The target is the nucleoside diphosphate kinase regulator from Pararhodobacter.

Target sequence: MSTTAQAVKSSAKKNPRIVISEESLAHLEGLADGMLRRHPALADRLYEEIGRARIVAADKMPKDVVGMGSTVVFRDENTGQEKTVTLVYPEEADIARMRVSVTTPIGVALLGLAEGASFYWDTRDNERRMLTILSVTQPDPEG

Starting minibinder: HDSHEEAREMLRELIEKFEDEEGSDDFVEEMWEEFDDASNDDEESFMKIFIKLYKRVKKNKDSEDVEELLWEIQEEYWEFFLRNFQ

Co-folded model of the target and the binder:
Amino acid sequence: MSTTAQAVKSSAKKNPRIVISEESLAHLEGLADGMLRRHPALADRLYEEIGRARIVAADKMPKDVVGMGSTVVFRDENTGQEKTVTLVYPEEADIARMRVSVTTPIGVALLGLAEGASFYWDTRDNERRMLTILSVTQPDPEG
Amino acid sequence: HDSHEEAREMLRELIEKFEDEEGSDDFVEEMWEEFDDASNDDEESFMKIFIKLYKRVKKNKDSEDVEELLWEIQEEYWEFFLRNFQ
């Protein structure tokens, strides 16, 4: 039986090609490969996004697209609440500091979204929420 | 139907996983005291418990089982963070 969290990953709002930096690509591929055994549906989702991605040099990453290290403000359209997280690799994850690993369902869903994009999040109790990216801030001081 | 009660149940199940761990009796007692003291709508208290569980597991990071537990705590936390409190 599939988990209800899996349905969020096929949102139409993520269908545009995501953008991934050259330096992130091999790391993300390794993470997807490492998840195949225990979290195969999530691994398949991450592979799908990577396989469709436009690969660019780090200095060519769009400023408004979620990448590794990006800080993201998004709004839950059901409640109007705004939330802020930073998308990171698993070794940098820290829930106390709102650093979300790309190897979690929410992390995979955020990767590659642009400001203004929306996605659906289906909770384990089958409530569907729509989340909208309000702003993306890149990790470099100049970004 | 009651998202606050479901969130509380999720956290209860997580705390229970620590009860069999050697050397955890004082830690587990503290977690249950905080859990029992929190009302069902006390988002901040529940988030603090998640964080304490996470930090404890992260300190003991040497096995596949520990890595899976860290992943589970993170996934449960983000589920909680995204939908259970307004």
């Amino acid at each position: 039986m599939s988990t209800t969290a899996q349905a969020v990953k096929s949102s139409a709002k993520k269908n545009p090609r995501i953008v991934i930096s050259e330096e992130s690509l091999a790391h993300l591929e390794g993470l997807a490969d490492g998840m195949l055994r225990r979290h195969p549906a999530l691994a398949d989702r991450l592979y799908e996004e990577i396989g469709r991605a436009r690969i660019v040099a780090a200095d060519k990453m769009p400023k408004d697209v979620v990448g590794m290290g990006s800080t993201v403000v998004f709004r839950d359209e059901n409640t109007g609440q705004e939330k802020t997280v930073t998308l990171v690799y698993p070794e940098e994850a820290d829930i106390a500091r709102m650093r979300v690993s790309v190897t979690t369902p929410i992390g995979v869903a955020l990767l590659g979204l642009a400001e203004g994009a929306s996605f659906y999040w289906d909770t384990r109790d089958n409530e569907r929420r729509m989340l909208t990216i309000l702003s993306v801030t890149q990790p470099d001081p100049e970004g | 139907h009651d998202s606050h009660e479901e969130a509380r149940e999720m956290l209860r199940e997580l705390i229970e996983k620590f009860e069999d761990e050697e050397g955890s009796d004082d830690f587990v007692e503290e977690m249950w005291e905080e859990f029992d003291d929190a009302s069902n709508d006390d988002e901040e208290s529940f988030m603090k418990i998640f964080i304490k569980l996470y930090k404890r597991v992260k300190k003991n990071k040497d096995s596949e089982d520990v890595e899976e537990l860290l992943w589970e705590i993170q996934e449960e936390y983000w589920e909680f963070f995204l939908r259970n409190f307004q």

All structures and binding outcomes here are predictions, with no experimental measurement behind them.

Q: Hypothetically, would p.Met47Trp + p.Glu64Gln make this binder worse at binding the target or better?

A: Worse, by prediction. Trp47 finds target Ile95, but uncharged Gln64 cannot keep the salt bridge to target Arg38. The binder shifts, its Trp71 loses a hydrogen bond, and its Trp78 leaves target Ile95 and Met98. The starting design remains the parent sequence.

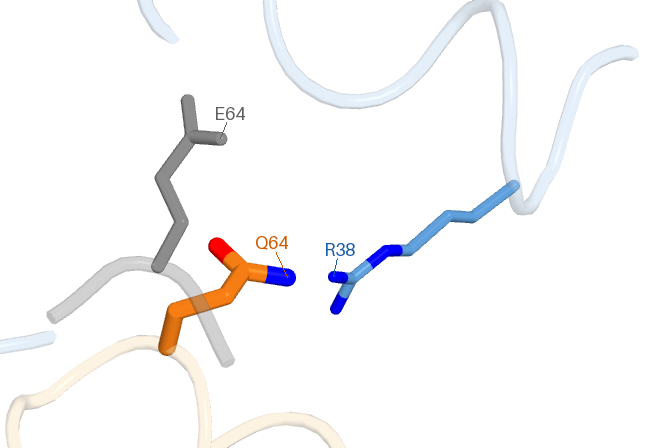
The p.Glu64Gln site near target Arg38, with the old binder overlaid on the new pose: old side chain gray, new one orange, target residues blue. Only one of the repeated predictions is pictured each time, with dashes for its possible hydrogen bonds; a bond that most other predictions lack is treated as absent in the text.

Q: What happens to binding in the p.Glu6Lys + p.Glu68Phe mutant?

A: It likely drops sharply, and no reliable complex emerges. Lys6 should relieve repulsion from target Asp125, so suspicion falls on Phe68, which cannot replace the glutamate's salt bridge to target Arg38 or hydrogen bond to His39. Both mutations are dropped.

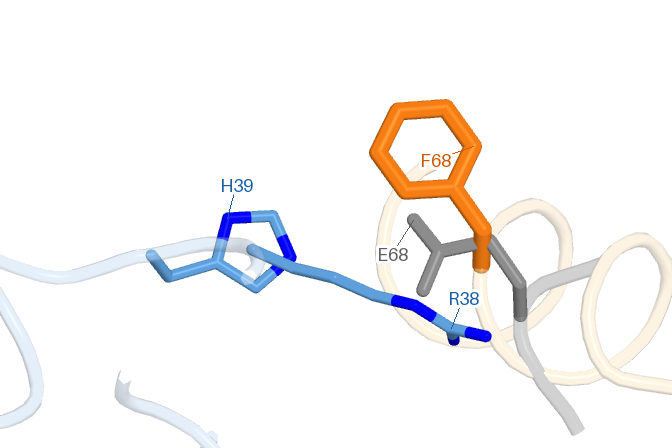
The p.Glu68Phe site with target Arg38 and His39.

Q: Is p.Ile51Arg + p.Gln74Met + p.Glu79Lys harmful or helpful to the complex?

A: Predicted to be very harmful, leaving no convincing pose. Binder Ile51 rested against target Ile95 and Ala96, a nonpolar surface probably ill suited to arginine. Gln74 and Glu79 only grazed the target, though lysine at 79 might repel target Arg124. The parent sequence stands.

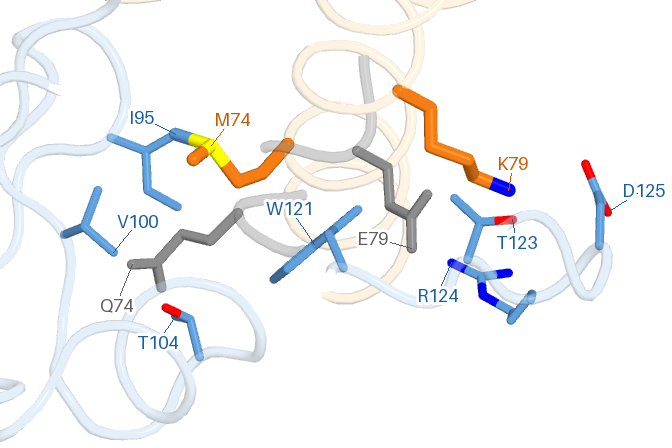
The p.Gln74Met and p.Glu79Lys sites with target Ile95, Thr104, Trp121 and Arg124.

Q: Would p.His1Gln + p.Glu79Gln make the binder worse or better?

A: Better, by prediction. Binder position 1 makes no lasting contact either way. On helix 4, Gln79 turns a glancing approach into packing against target Trp121 and a hydrogen bond to the Arg124 backbone, which may contribute. This mutant becomes the parent sequence.

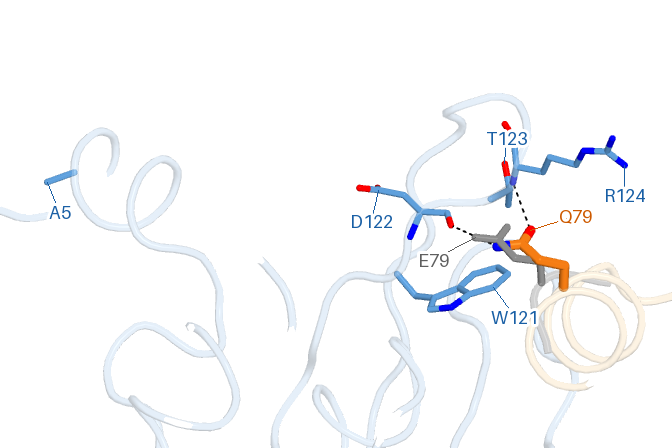
The p.Glu79Gln site with target Trp121, Thr123 and Arg124.

Q: What happens to binding with p.Leu82Glu + p.Arg83Met?

A: It likely falls steeply. Binder Leu82 sat against target Phe74, Ile106 and Trp121. Glu82 instead pairs with target Lys83, apparently a poor exchange for that hydrophobic packing. Met83 touches target Thr123 but gives up the salt bridge to Asp125. Neither is kept.

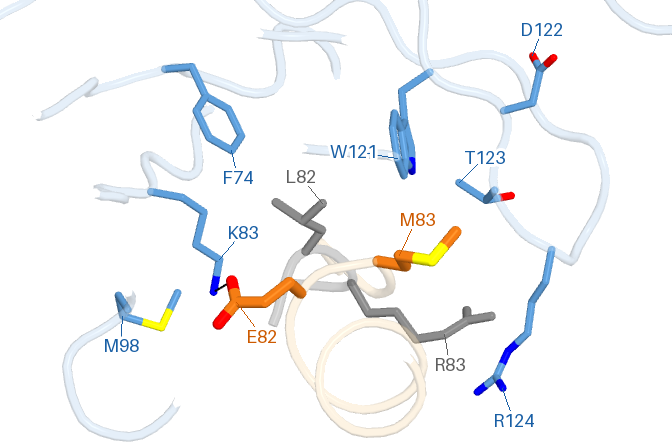
The p.Leu82Glu and p.Arg83Met sites with target Phe74, Lys83, Trp121 and Thr123.

Q: Is p.Glu13Leu + p.Gln79Ala harmful or helpful?

A: Neither; the prediction is roughly neutral. Leu13 loses a salt bridge to target Arg124, and Ala79 loses the glutamine's contacts. Binder Met10 and Glu76 now touch target Met1, and repulsion between binder Glu6 and target Asp125 disappears. Perhaps these changes cancel, or Gln79's contacts matter little. The parent sequence is unchanged.

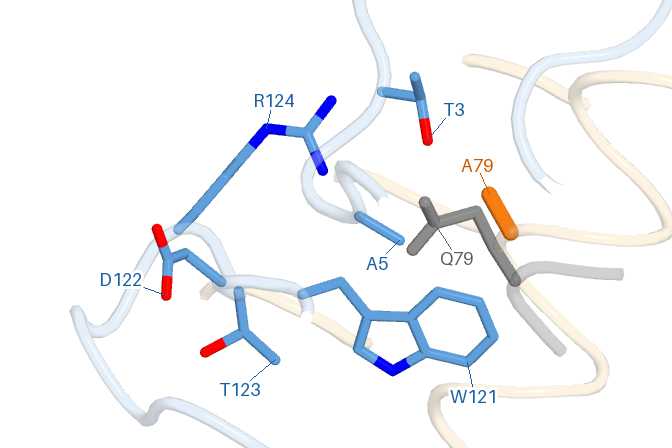
The p.Gln79Ala site with target Trp121, Thr123 and Arg124.

Q: Would p.Tyr77Phe + p.Leu82Val + p.Arg83Phe worsen binding or improve it?

A: It is predicted to improve. Phe77 keeps the tyrosine's packing on target Ile95 and Met98, and the smaller, still hydrophobic Val82 meets target Phe74 and Leu131. Phe83 trades a salt bridge for packing against target Trp121, Thr123 and Arg129. The binder's tail also engages, with Phe85 hydrogen-bonding through its backbone to target Lys83 and Gln86 touching Gln81. No single mutation can claim the gain, and all enter the parent sequence.

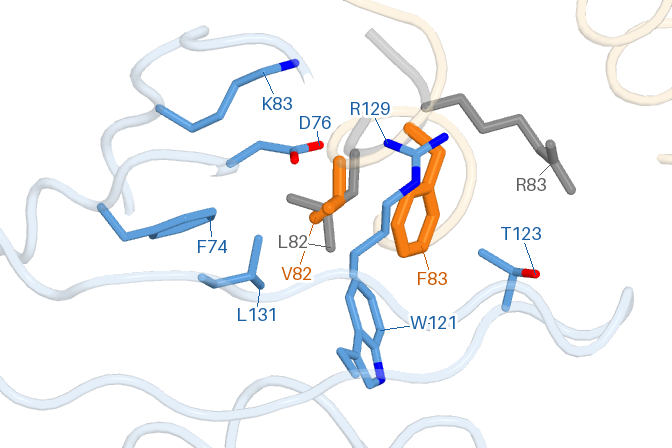
The p.Leu82Val and p.Arg83Phe sites with target Phe74, Trp121, Thr123, Arg129 and Leu131.

Q: What happens to binding in the p.Glu64Trp + p.Phe85Asp mutant?

A: It likely goes down. Binder Glu64 paired with target Arg37 and Arg38, whereas tryptophan finds no stable contact. Asp85 loses the backbone hydrogen bond to target Lys83, and binder Gln86 leaves target Gln81. Loosening at either end of helix 4 could be responsible, and the mutant is discarded.

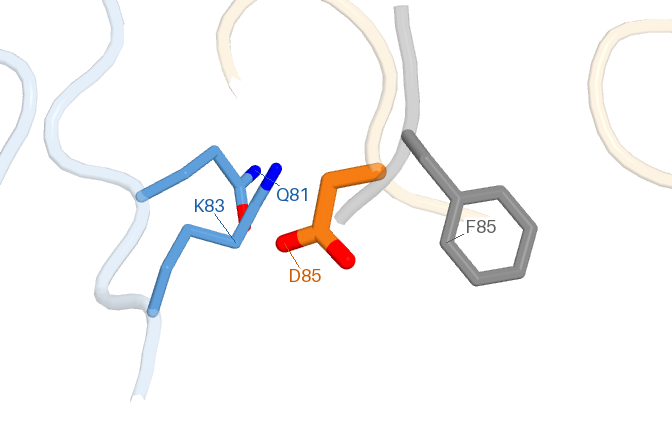
The p.Phe85Asp site with target Gln81 and Lys83.

Q: Is p.Trp71Met + p.Gln86Arg harmful or helpful?

A: Harmful, as modelled. Binder Trp71 lay against target His39, Thr104 and Pro105 and hydrogen-bonded to the Thr103 backbone. Methionine, with neither the broad ring nor its NH donor, only brushes target Arg38. Polar links from binder Lys58, Asp65 and Glu68 vanish too, suggesting that the ring steadies its surroundings. Arg86 also lets go of target Gln81. The parent sequence stays.

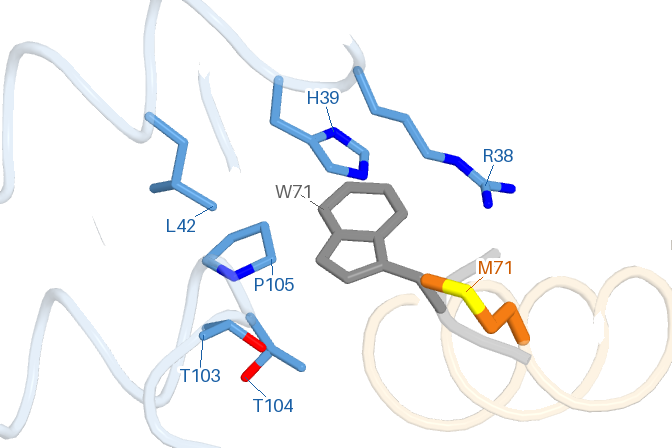
The p.Trp71Met site with target His39, Thr103, Thr104 and Pro105.

Q: Would p.Gln79Glu + p.Phe81Val make the binder worse or better?

A: Neither better nor worse, by prediction. Glu79 swaps packing on target Trp121 for contact with Arg124, including a hydrogen bond to its backbone, so glutamine seems dispensable here. Val81 still touches target Lys83 but loses Met98 and a backbone hydrogen bond. A salt bridge from binder Glu13 to target Arg124 may help compensate. Nothing is carried forward.

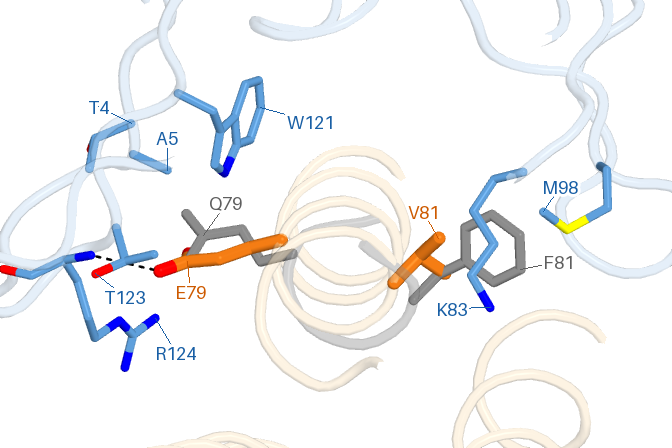
The p.Gln79Glu and p.Phe81Val sites with target Lys83, Met98, Trp121 and Arg124.

Q: What happens to binding with p.Tyr54Trp + p.Phe85Arg?

A: It likely goes down. On helix 3, Trp54 still covers target Asp94 and Ile95, but the hydrogen bond to the Ala93 backbone goes, presumably with the tyrosine hydroxyl. Arg85, like aspartate earlier, loses the tail's hold on target Lys83. Both mutations are dropped.

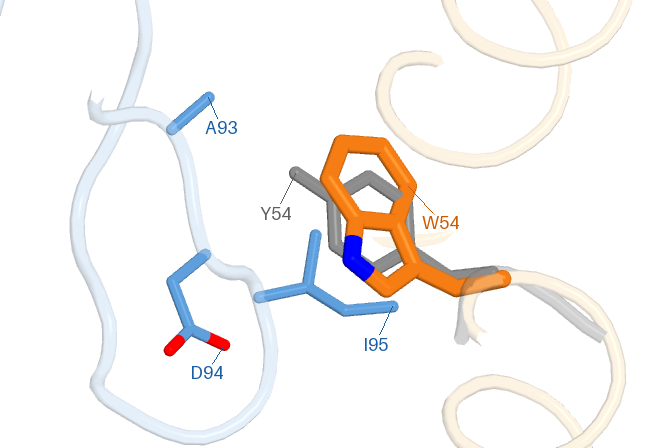
The p.Tyr54Trp site with target Ala93, Asp94 and Ile95.

Q: Is p.Lys58Arg + p.Glu64Met harmful or helpful?

A: Harmful, the prediction says. Arg58 preserves the lysine's hydrogen bond to the target's Ala93 backbone, while Met64 abandons target Arg37 and Arg38. With no other contacts changing, the missing negative charge is the likelier cause. The parent sequence is retained.

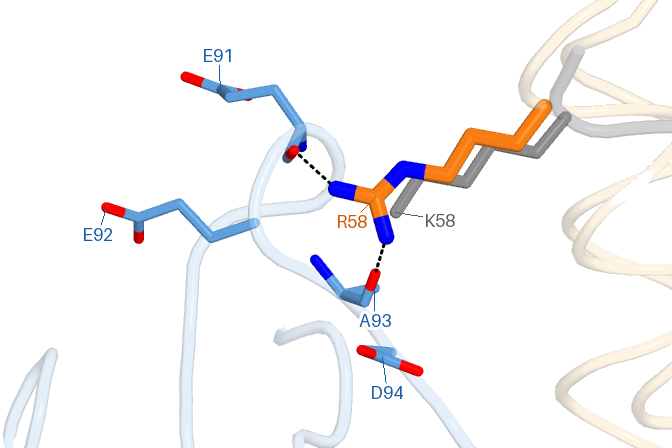
The p.Lys58Arg site with target Glu91, Glu92, Ala93 and Asp94.

Q: Would p.Trp78Arg + p.Phe83Leu make the binder worse or better?

A: Far worse, by prediction, with no dependable pose. Binder Trp78 occupied a largely hydrophobic patch of target Val85, Ile95, Met98, Arg99, Val100 and Ile106, where burying a charge would probably be costly. Leu83 also removes the ring beside target Trp121, though that looks the milder change. Neither is kept.

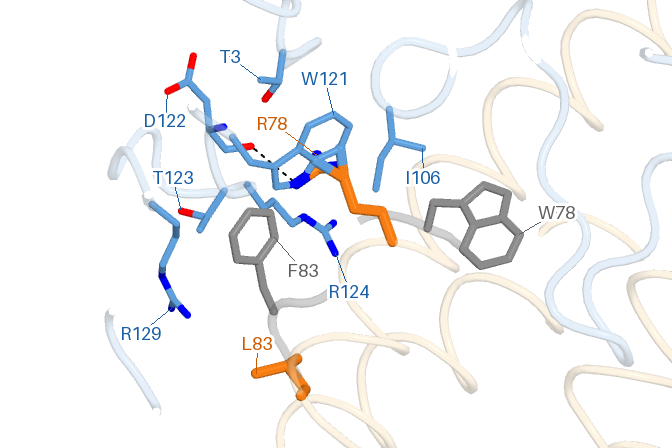
The p.Trp78Arg and p.Phe83Leu sites with target Ile106, Trp121, Thr123 and Arg129.

Q: What happens to binding in the p.Phe50Gln + p.Glu64Leu + p.Val82Ala mutant?

A: It likely goes down. Binder position 50 only skims target Ile95 either way. Leu64 forfeits the salt bridges to the target's arginines, and Ala82 seems too short to reach target Phe74 and Leu131. The binder's tail loses contacts as well. The parent sequence stands.

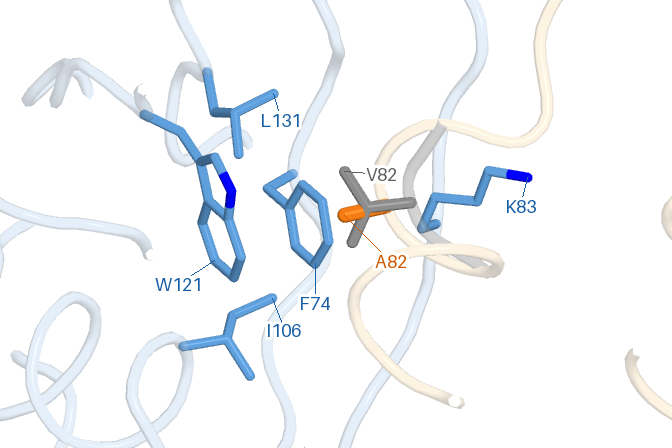
The p.Val82Ala site with target Phe74, Ile106 and Leu131.

Q: Is p.Tyr54Val + p.Trp71Leu + p.Val82Phe harmful or helpful?

A: Predicted to be severely harmful. Val54 keeps target Ile95 but not the hydrogen bond to Ala93. Leu71 loses the tryptophan's contacts, and nearby binder acids lose polar links to target Arg38 and His39, much as with Met71. Phe82 still packs, against target Phe74, Lys83 and Val85, so its bulk is not clearly to blame. The mutant is discarded.

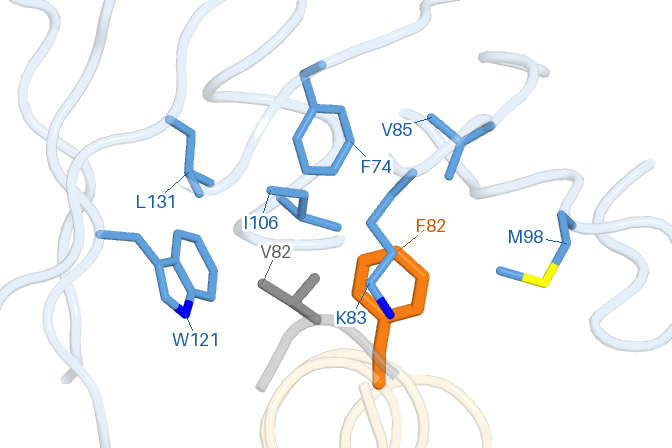
The p.Val82Phe site with target Phe74, Lys83 and Val85.

Q: Would p.Val66Leu + p.Phe83Glu make the binder worse or better?

A: Better, by prediction. Binder position 66 has no steady target contact before or after. Glu83 gives up packing on target Trp121 but keeps Thr123, hydrogen-bonds to the Arg124 backbone, and bonds through its own backbone to Arg129. An acid may suit these arginine-rich surroundings, although no salt bridge appears and Leu66 could contribute indirectly. Both mutations are kept.

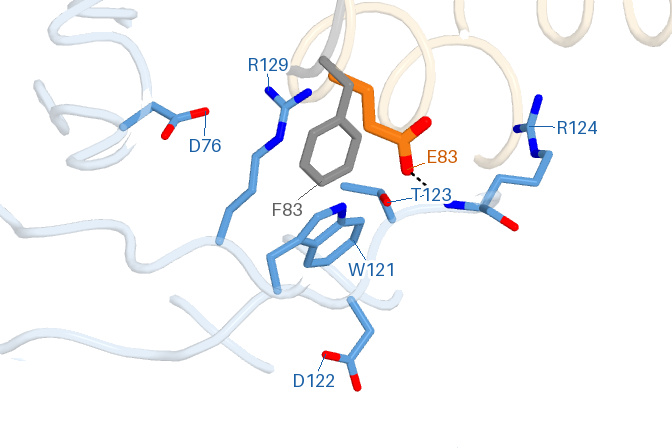
The p.Phe83Glu site with target Trp121, Thr123, Arg124 and Arg129.

That mutant is the best design overall, with a confidently modelled interface and far better predicted binding than the start. It carries p.His1Gln + p.Val66Leu + p.Tyr77Phe + p.Glu79Gln + p.Leu82Val + p.Arg83Glu.

Final sequence: QDSHEEAREMLRELIEKFEDEEGSDDFVEEMWEEFDDASNDDEESFMKIFIKLYKRVKKNKDSEDLEELLWEIQEEFWQFFVENFQ

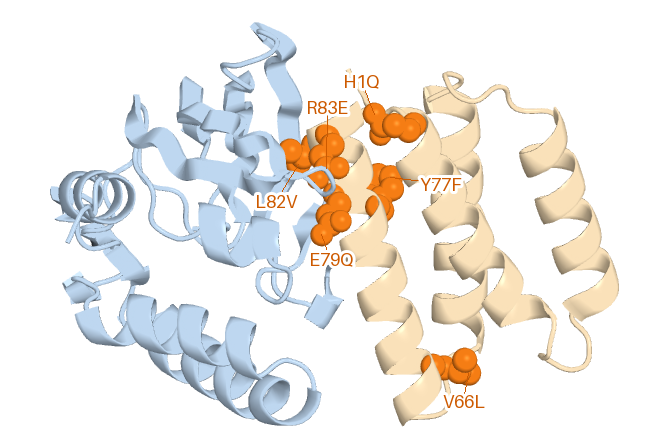
The final complex, with the target pale blue, the binder pale orange and side chains that differ from the start as orange spheres.

Since mutations always came in groups, preferences at single positions are inferences. The predictions favor a binder whose helix 4 lays Trp78 on the hydrophobic patch around target Ile95, Met98 and Val100, and Trp71 against target His39 and Pro105. They favor acids at binder positions 64 and 68, facing target Arg37, Arg38 and His39, and a medium hydrophobic side chain such as valine at 82. On helix 3, Ile51 supplies nonpolar packing, while Tyr54 and Lys58 donate hydrogen bonds to the target's Ala93 backbone. Binder position 79 is fairly tolerant, and 83 fares well with phenylalanine and best, alongside Leu66, with glutamate.

The predictions argue against charges at binder positions 51, 78, 82 and 85, against removing the acids at 64 and 68, and against replacing Tyr54 or Trp71 with side chains that lose their hydrogen bonds.